# Side-chain edits to a minibinder against a colicin immunity protein

Our target was a colicin immunity protein from Burkholderiales.

Target sequence: MEIDIQRRYDSSDDFFSVGGSVVMKLSVDAAIAVCARATQWGLVITRIEGGIWHFPGFEARVDCIWDGIDPPVDVGAAEKNNQAAAEFIRSESDVHDVFVVTAPQLTG

Starting binder sequence: RRLSEALRITLPGGLAMFLPDPDDEELLRLYERAGDAFGRNDVAAYHRASDQIREYLAENPEVAAFMERARREAAQ

The predicted pose of the binder on its target:
Amino acid sequence: MEIDIQRRYDSSDDFFSVGGSVVMKLSVDAAIAVCARATQWGLVITRIEGGIWHFPGFEARVDCIWDGIDPPVDVGAAEKNNQAAAEFIRSESDVHDVFVVTAPQLTG
Amino acid sequence: RRLSEALRITLPGGLAMFLPDPDDEELLRLYERAGDAFGRNDVAAYHRASDQIREYLAENPEVAAFMERARREAAQ
């Protein structure tokens, strides 16, 4: 799958199809779904960077950065971390409408 | 410095930025680094550049505040 750098993606399925190690611009709902589903895909969310969508571009906001735990981690720690990541996006969604989520394998 | 003089620029990878001072070469250089990484789909380089920008703004809070004001004015 090729990533369109001018597109904000609305489905977490697009994120999982490319394996989670890419710069993919996600809508709020897609990013929340990525975080919520990440553990079942064997992933841990290590970083979220959010901002404001200005088609066809993305204004990155340094006041919208979240750092998670780094692999290797067990599945229980990954699940707690990934739920916190989803909550971060929810808390930012009044202002920020685009997110980049980095999610390596929880095994490292 | 007038808020209306801030410039909205578009960088590689579709990254956008408001420059409160067109002579702030360090902030511009950091954002160009982030945009280059974004355009190459290099996640690790993008995060390193984002961290450097965050550190720069933390050390220069007047720049950060000016960028916020300029962004609000440009959105009108």
């Amino acid at each position: 799958m090729e990533i369109d750098i001018q597109r904000r993606y609305d489905s977490s399925d697009d994120f999982f199809s490319v394996g989670g190690s890419v710069v993919m611009k996600l809508s709020v709902d897609a990013a929340i779904a990525v975080c919520a589903r990440a553990t079942q895909w064997g992933l841990v969310i290590t970083r979220i960077e959010g901002g404001i969508w200005h088609f066809p571009g993305f204004e990155a906001r340094v006041d919208c950065i979240w750092d998670g735990i780094d692999p290797p981690v067990d599945v229980g720690a990954a699940e707690k971390n990934n739920q916190a990541a989803a909550e971060f996006i929810r808390s930012e969604s009044d202002v920020h409408d685009v997110f980049v989520v980095t999610a390596p394998q929880l095994t490292g | 410095r007038r808020l209306s003089e801030a410039l909205r620029i578009t960088l590689p990878g579709g990254l956008a930025m408001f420059l409160p001072d067109p002579d702030d070469e360090e902030l511009l250089r950091l954002y160009e680094r982030a945009g280059d990484a974004f355009g190459r789909n290099d996640v690790a380089a993008y995060h390193r550049a984002s961290d450097q920008i965050r550190e720069y703004l933390a050390e220069n809070p007047e720049v950060a505040a000016f960028m916020e004001r300029a962004r609000r004015e440009a959105a009108q």

Every structure here was computed, and every effect on binding was judged from those models rather than measured.

## 1. A16V

Let's begin on the binder's second strand, with the starting sequence as parent. A16V enlarged an alanine whose backbone hydrogen-bonded to that of target Phe58.

This design came out far ahead in the prediction and became the parent. Val16 kept the bond and also rested against target Gly57, Phe58 and Glu59. Valine's branched side chain suits a strand, so it may have steadied the backbone pairing while covering more surface.

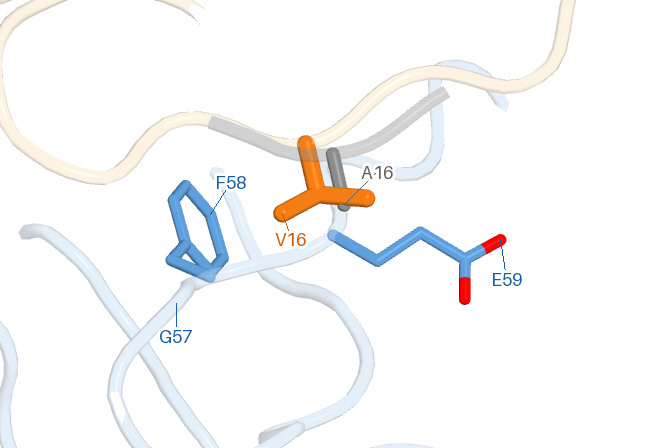
A16V beside target Gly57, Phe58 and Glu59, with the old side chain gray, the new one orange and target residues blue. The close-ups each come from a single predicted structure, whose polar contacts are dashed; some don't hold up in repeat predictions, and the text doesn't count them.

## 2. G13F + I53W

Next came G13F + I53W. The binder's Gly13, in a loop, made a backbone hydrogen bond to target Lys25, while Ile53, on the second helix, touched target Val62.

The calculation strongly disfavored the pair. It could not place the binder reliably, leaving no new contacts to inspect. Either ring might have crowded the interface, or the loop might have needed glycine's flexibility.

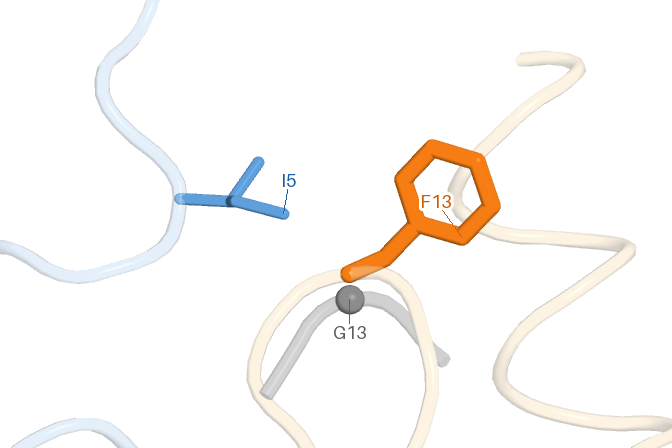
G13F shown with target Ile5.

## 3. L15A + N41S

L15A + N41S shortened two side chains. Leu15, on the binder's second strand, lay against target Phe58. Its loop residue Asn41 touched target Val22 and Val23 and hydrogen-bonded to the latter's backbone.

The design fell far behind the parent in the prediction. Ala15 only grazed Phe58, and Ser41 hardly reached Val23. Binder Val16 picked up target His54, but Gly13 lost its bond to target Lys25. The smaller residues probably left too much surface uncovered, though we cannot separate their effects.

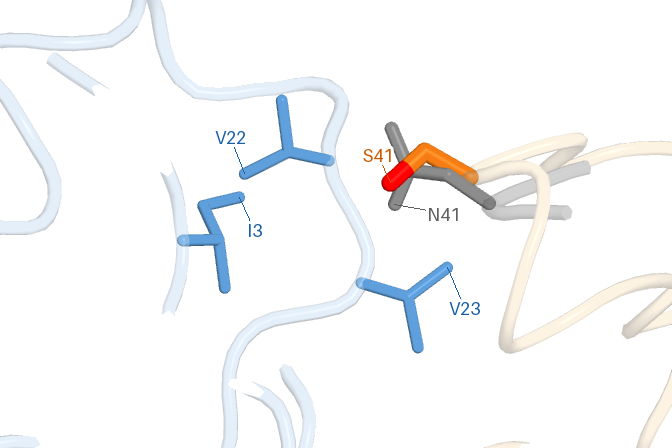
N41S with target Ile3, Val22 and Val23.

## 4. G13W + V16H

Now consider G13W + V16H. In the parent, Gly13 bonded through its backbone to target Lys25, and Val16 lay along target Gly57, Phe58 and Glu59.

This combination was heavily disfavored by the calculation. Trp13 reached target Ile5, but the Lys25 bond was gone. His16 kept the backbone pairing and touched target His54, Phe58 and Glu59. The new contacts apparently could not make up for disturbing the loop, replacing the valine, or both.

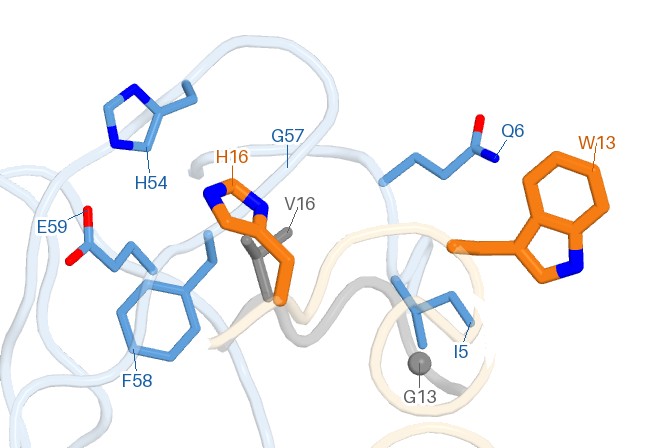
G13W + V16H among target Ile5, Gln6, His54, Gly57, Phe58 and Glu59.

## 5. F38L + H47F

F38L + H47F took us to the helices. Phe38, on the binder's first, contacted target Val23, Lys25, Phe58 and Val100. His47, on its second, made a backbone hydrogen bond with target Arg47 and also bonded to target Glu49 and Thr102.

The prediction put this design behind the parent. Leu38 retained only Val23, which binder Asn41 no longer rested against. Phe47 touched the histidine's partners without hydrogen-bonding to them. Both reduced nonpolar contact and lost polar bonds were plausible costs.

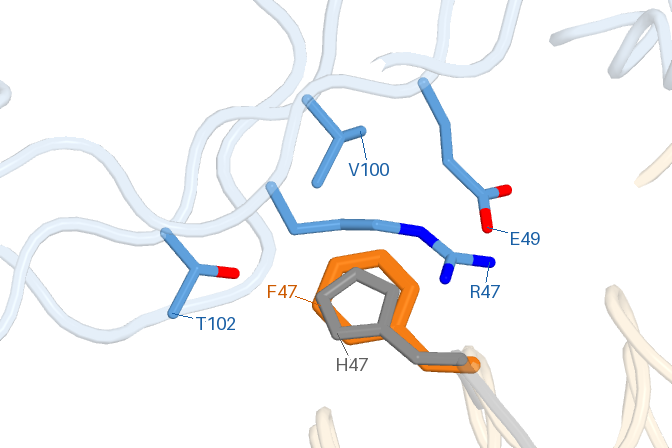
H47F with target Arg47, Glu49, Val100 and Thr102.

## 6. V16S + F38A

V16S + F38A changed the binder's valine beside target Gly57 to Glu59, together with the ring that spanned target Val23, Lys25, Phe58 and Val100.

The result trailed far behind in the prediction. Ser16 kept only the backbone bond to Phe58, Ala38 scarcely met Val23, and binder Asn41 also lost its packing there. Backbone pairing seemed insufficient without nonpolar bulk around it.

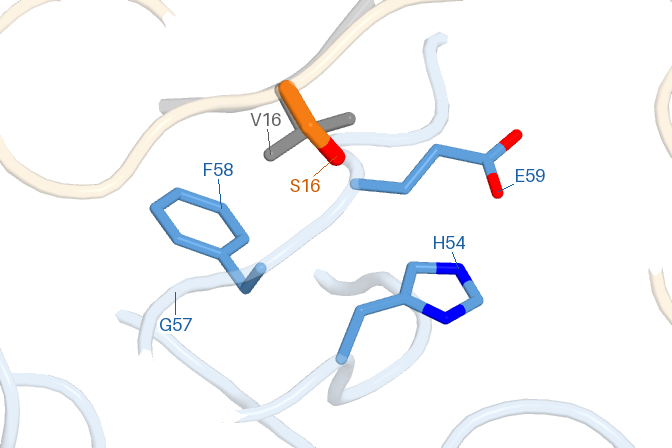
V16S beside target His54, Gly57, Phe58 and Glu59.

## 7. L15Y

What about an aromatic ring on the second strand? L15Y replaced the leucine that leaned on target Phe58.

The calculation disfavored it. Tyr15 still met Phe58 and added target Ala60, while binder Arg8 gained contact with target His54. Those contacts did not explain the setback; perhaps leucine's shape simply fitted better than a flat ring with a polar tip.

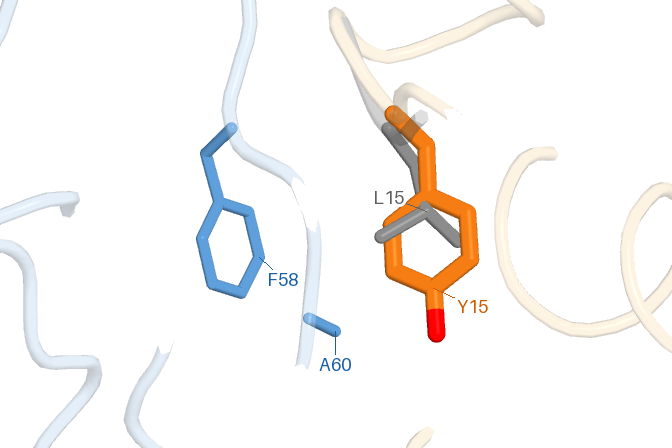
L15Y with target Phe58 and Ala60.

## 8. F18I + Y46I

F18I + Y46I exchanged two binder aromatics for isoleucine. Phe18, on the second strand, touched target Glu59. Tyr46, on the second helix, lay against target Glu49 and hydrogen-bonded to it.

This design came out ahead in the prediction, and both edits joined Val16 in the new parent. Ile18 only brushed Glu59, while Ile46 settled against target Val22. Binder Val16 lost contact with Glu59, and Phe38 with target Lys25. The nonpolar match between Ile46 and Val22 may have outweighed those losses, but neither edit was tested alone.

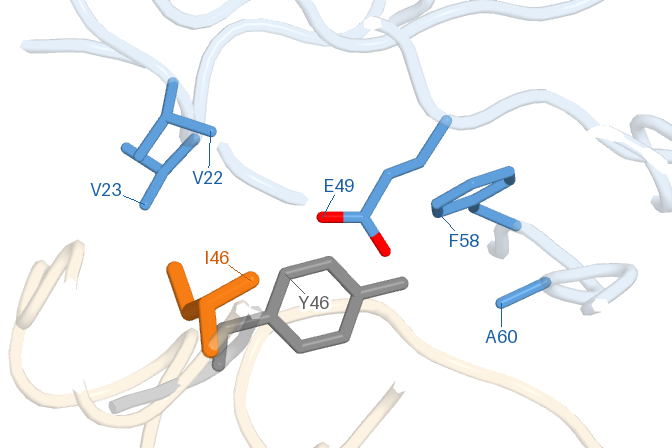
Y46I among target Val22, Val23, Glu49, Phe58 and Ala60.

## 9. N41L

N41L swapped a loop amide for a hydrocarbon of similar size. In this parent, Asn41 hydrogen-bonded to target Ser21 and touched target Val23.

The edit was disfavored by the calculation. Leu41 kept Val23 but not the Ser21 bond. Elsewhere, binder Leu15 gained target Ala60, Val16 regained target Glu59, and Phe38 traded target Val100 for Lys25. The loop probably benefited from an amide that could both pack and hydrogen-bond.

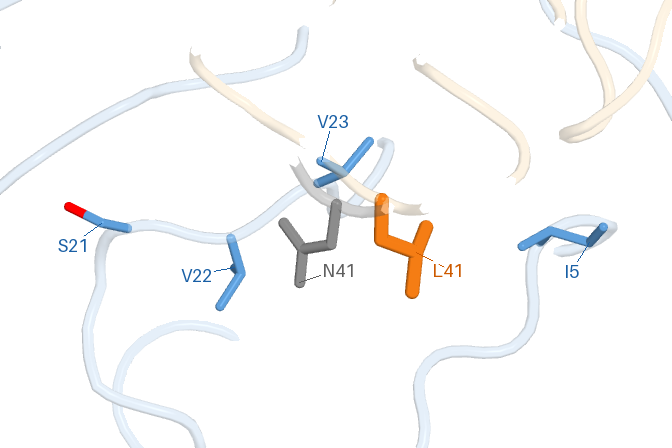
N41L with target Ile5, Ser21, Val22 and Val23.

## 10. S50R

Back on the second helix, S50R put a long, positive side chain where serine had hydrogen-bonded to target Glu49.

In the prediction, it finished behind the parent. Arg50 formed a salt bridge with Glu49, touched target Ala60 and bonded to the backbone of target Arg61; binder Leu57 also reached target Val62. However, binder Phe38 lost target Phe58, and His47 lost its backbone bond with target Arg47. Making room for arginine may have unsettled more valuable contacts.

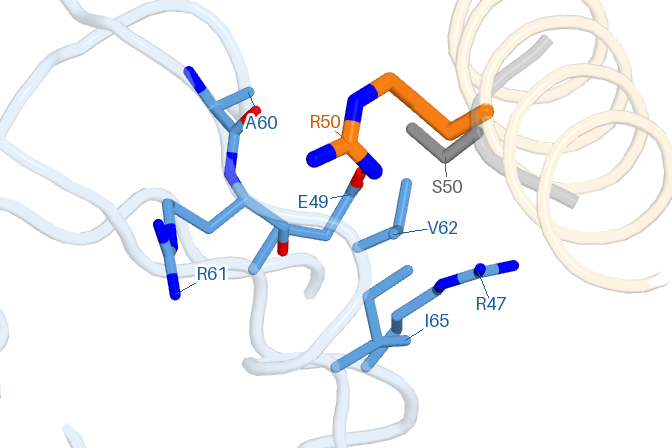
S50R among target Arg47, Glu49, Ala60, Arg61, Val62 and Ile65.

## 11. V16I + S50R

V16I + S50R combined that arginine with a slightly larger strand residue. The parent's Val16 touched target Gly57 and paired with the Phe58 backbone, and its Ser50 bonded to target Glu49.

The calculation favored the parent over this design. Ile16 added target His54, and Arg50 again engaged target Glu49, Ala60 and Arg61. The same contacts of binder Phe38 and His47 disappeared, suggesting that arginine imposed the same cost.

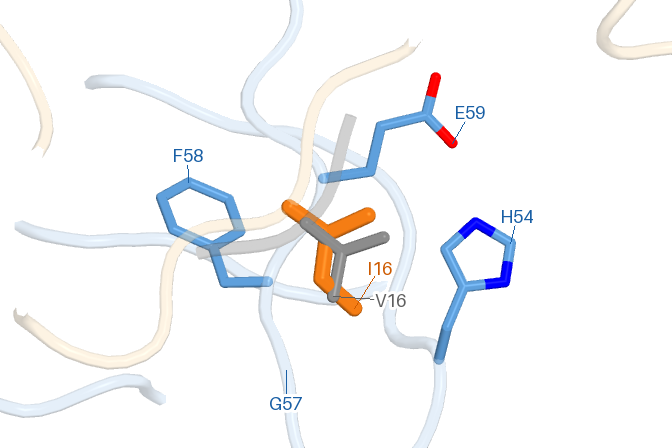
V16I beside target His54, Gly57, Phe58 and Glu59.

## 12. G13L + Y31L

G13L + Y31L introduced two leucines. One replaced the loop glycine bonded to target Lys25, and the other a first-helix tyrosine in only glancing contact with target Ala60.

The design landed far behind in the prediction, with no dependable arrangement of the complex. Every replacement of binder Gly13 had now accompanied a large setback. That hinted at a need for glycine, although a second edit was always present.

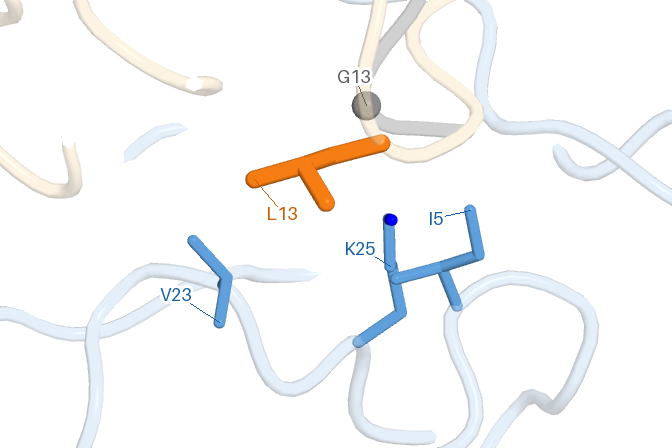
G13L with target Ile5, Val23 and Lys25.

## 13. H47F

Here H47F stood alone. The parent's His47 nestled against target Arg47 and Thr102, with a backbone hydrogen bond to the former and another hydrogen bond to the latter.

The calculation disfavored this edit by a wide margin. Phe47 touched both residues but bonded to neither. Since a ring remained in place, the likely missing ingredient was the hydrogen bonding that histidine's nitrogens allow.

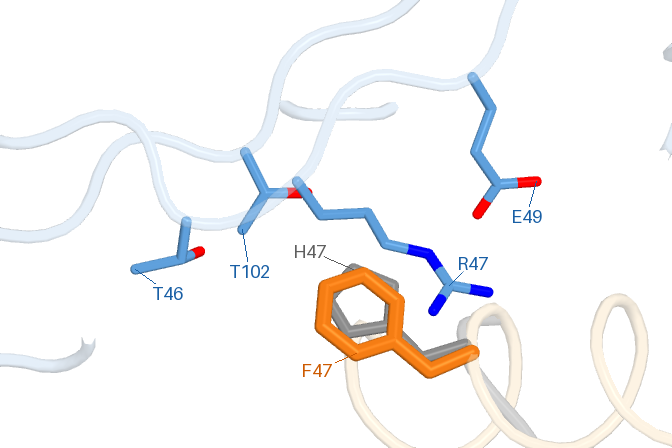
H47F with target Thr46, Arg47, Glu49 and Thr102.

## 14. V16A

V16A restored the starting alanine, at a point where the parent's valine touched target Gly57 and paired with the backbone of target Phe58.

This reversal came out far behind in the prediction. Ala16 kept both interactions, so the contacts offered no explanation. The outcome did mirror design 1, consistent with a role for valine's bulk or its preference for strands.

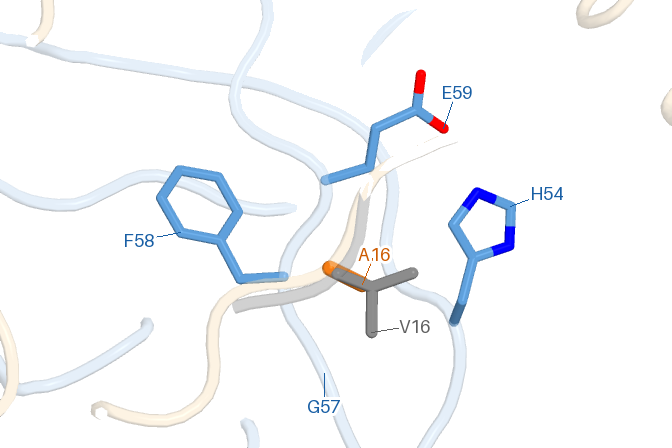
V16A beside target His54, Gly57, Phe58 and Glu59.

## 15. L15P + H47R

L15P + H47R altered strand and helix together. Binder Leu15 had covered target Phe58, and His47 had hydrogen-bonded with target Arg47 and Thr102.

The pair was sharply disfavored, and the calculation gave no trustworthy binding position. Proline lacks a backbone amide hydrogen and may have distorted the strand. The new arginine might also have been repelled by the target's own Arg47.

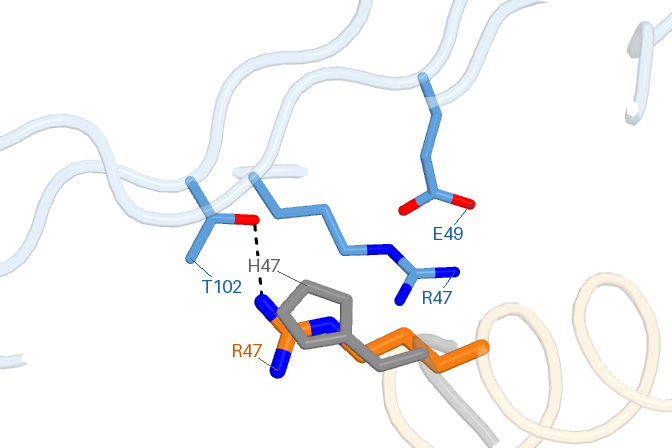
H47R with target Arg47, Glu49 and Thr102.

## 16. V16I

Now take V16I by itself, adding one carbon to the residue that met target Gly57 and paired with target Phe58.

The prediction placed it about level with the parent, which kept its valine. Ile16 preserved those interactions and added target His54 and Glu59 without evident benefit. Either branched side chain seemed adequate, which pointed to S50R as the burden in design 11.

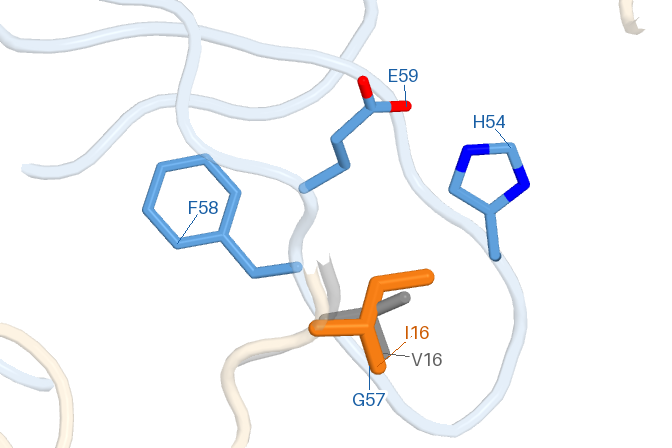
V16I with target His54, Gly57, Phe58 and Glu59.

## 17. L15D

L15D placed a negative charge on the second strand, where leucine had rested on target Phe58.

The design dropped far behind the parent in the prediction. Asp15 touched target Ile5 and formed a salt bridge with target Lys25, while binder Ile18 reached target His54. But binder Gly13, Gly14 and Asn41 lost their hydrogen bonds to target Lys25, Phe58 and Ser21, respectively. The charge pair apparently could not repay the loss of nonpolar cover and backbone alignment.

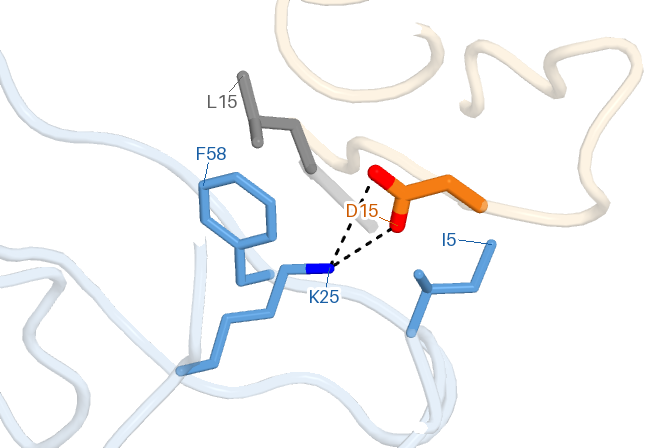
L15D with target Ile5, Lys25 and Phe58, the old binder laid onto the new pose.

## What this target wants from a binder

The best was design 8, which carried A16V + F18I + Y46I. It came out far ahead of the start in the prediction, with a confidently modelled interface.

Final binder sequence: RRLSEALRITLPGGLVMILPDPDDEELLRLYERAGDAFGRNDVAAIHRASDQIREYLAENPEVAAFMERARREAAQ

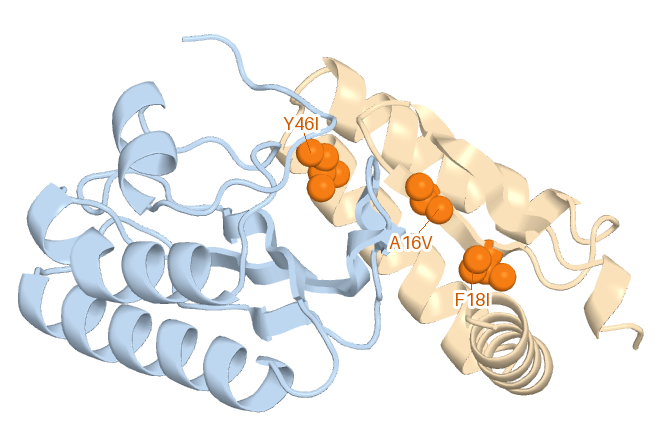
The whole final complex, with the target pale blue, the binder pale orange and side chains that differ from the start as orange spheres.

So what should we take away? Along the binder's strand, the predictions favored leucine at 15 against target Phe58, and valine or isoleucine at 16. They also favored keeping the preceding loop, where Gly13 and Gly14 made backbone bonds to target Lys25 and Phe58.

In the binder's helical region, they favored the large Phe38 ring against target Val23, Phe58 and Val100, along with polar partners of modest size: Asn41 for target Ser21, His47 for target Thr102, and Ser50 for target Glu49. Isoleucines at 18 and 46 were favored as a pair, with Ile46 meeting target Val22. Binder Asp51, Glu68 and Arg71 formed salt bridges with target Arg47, Arg61 and Glu59, though no edit tested their worth.

The predictions argued against alanine at 16, tyrosine or aspartate at 15, leucine at 41, phenylalanine at 47, arginine at 50 and, less certainly, bulk at 13. Even a new salt bridge was disfavored when it came at the expense of existing packing and backbone hydrogen bonds.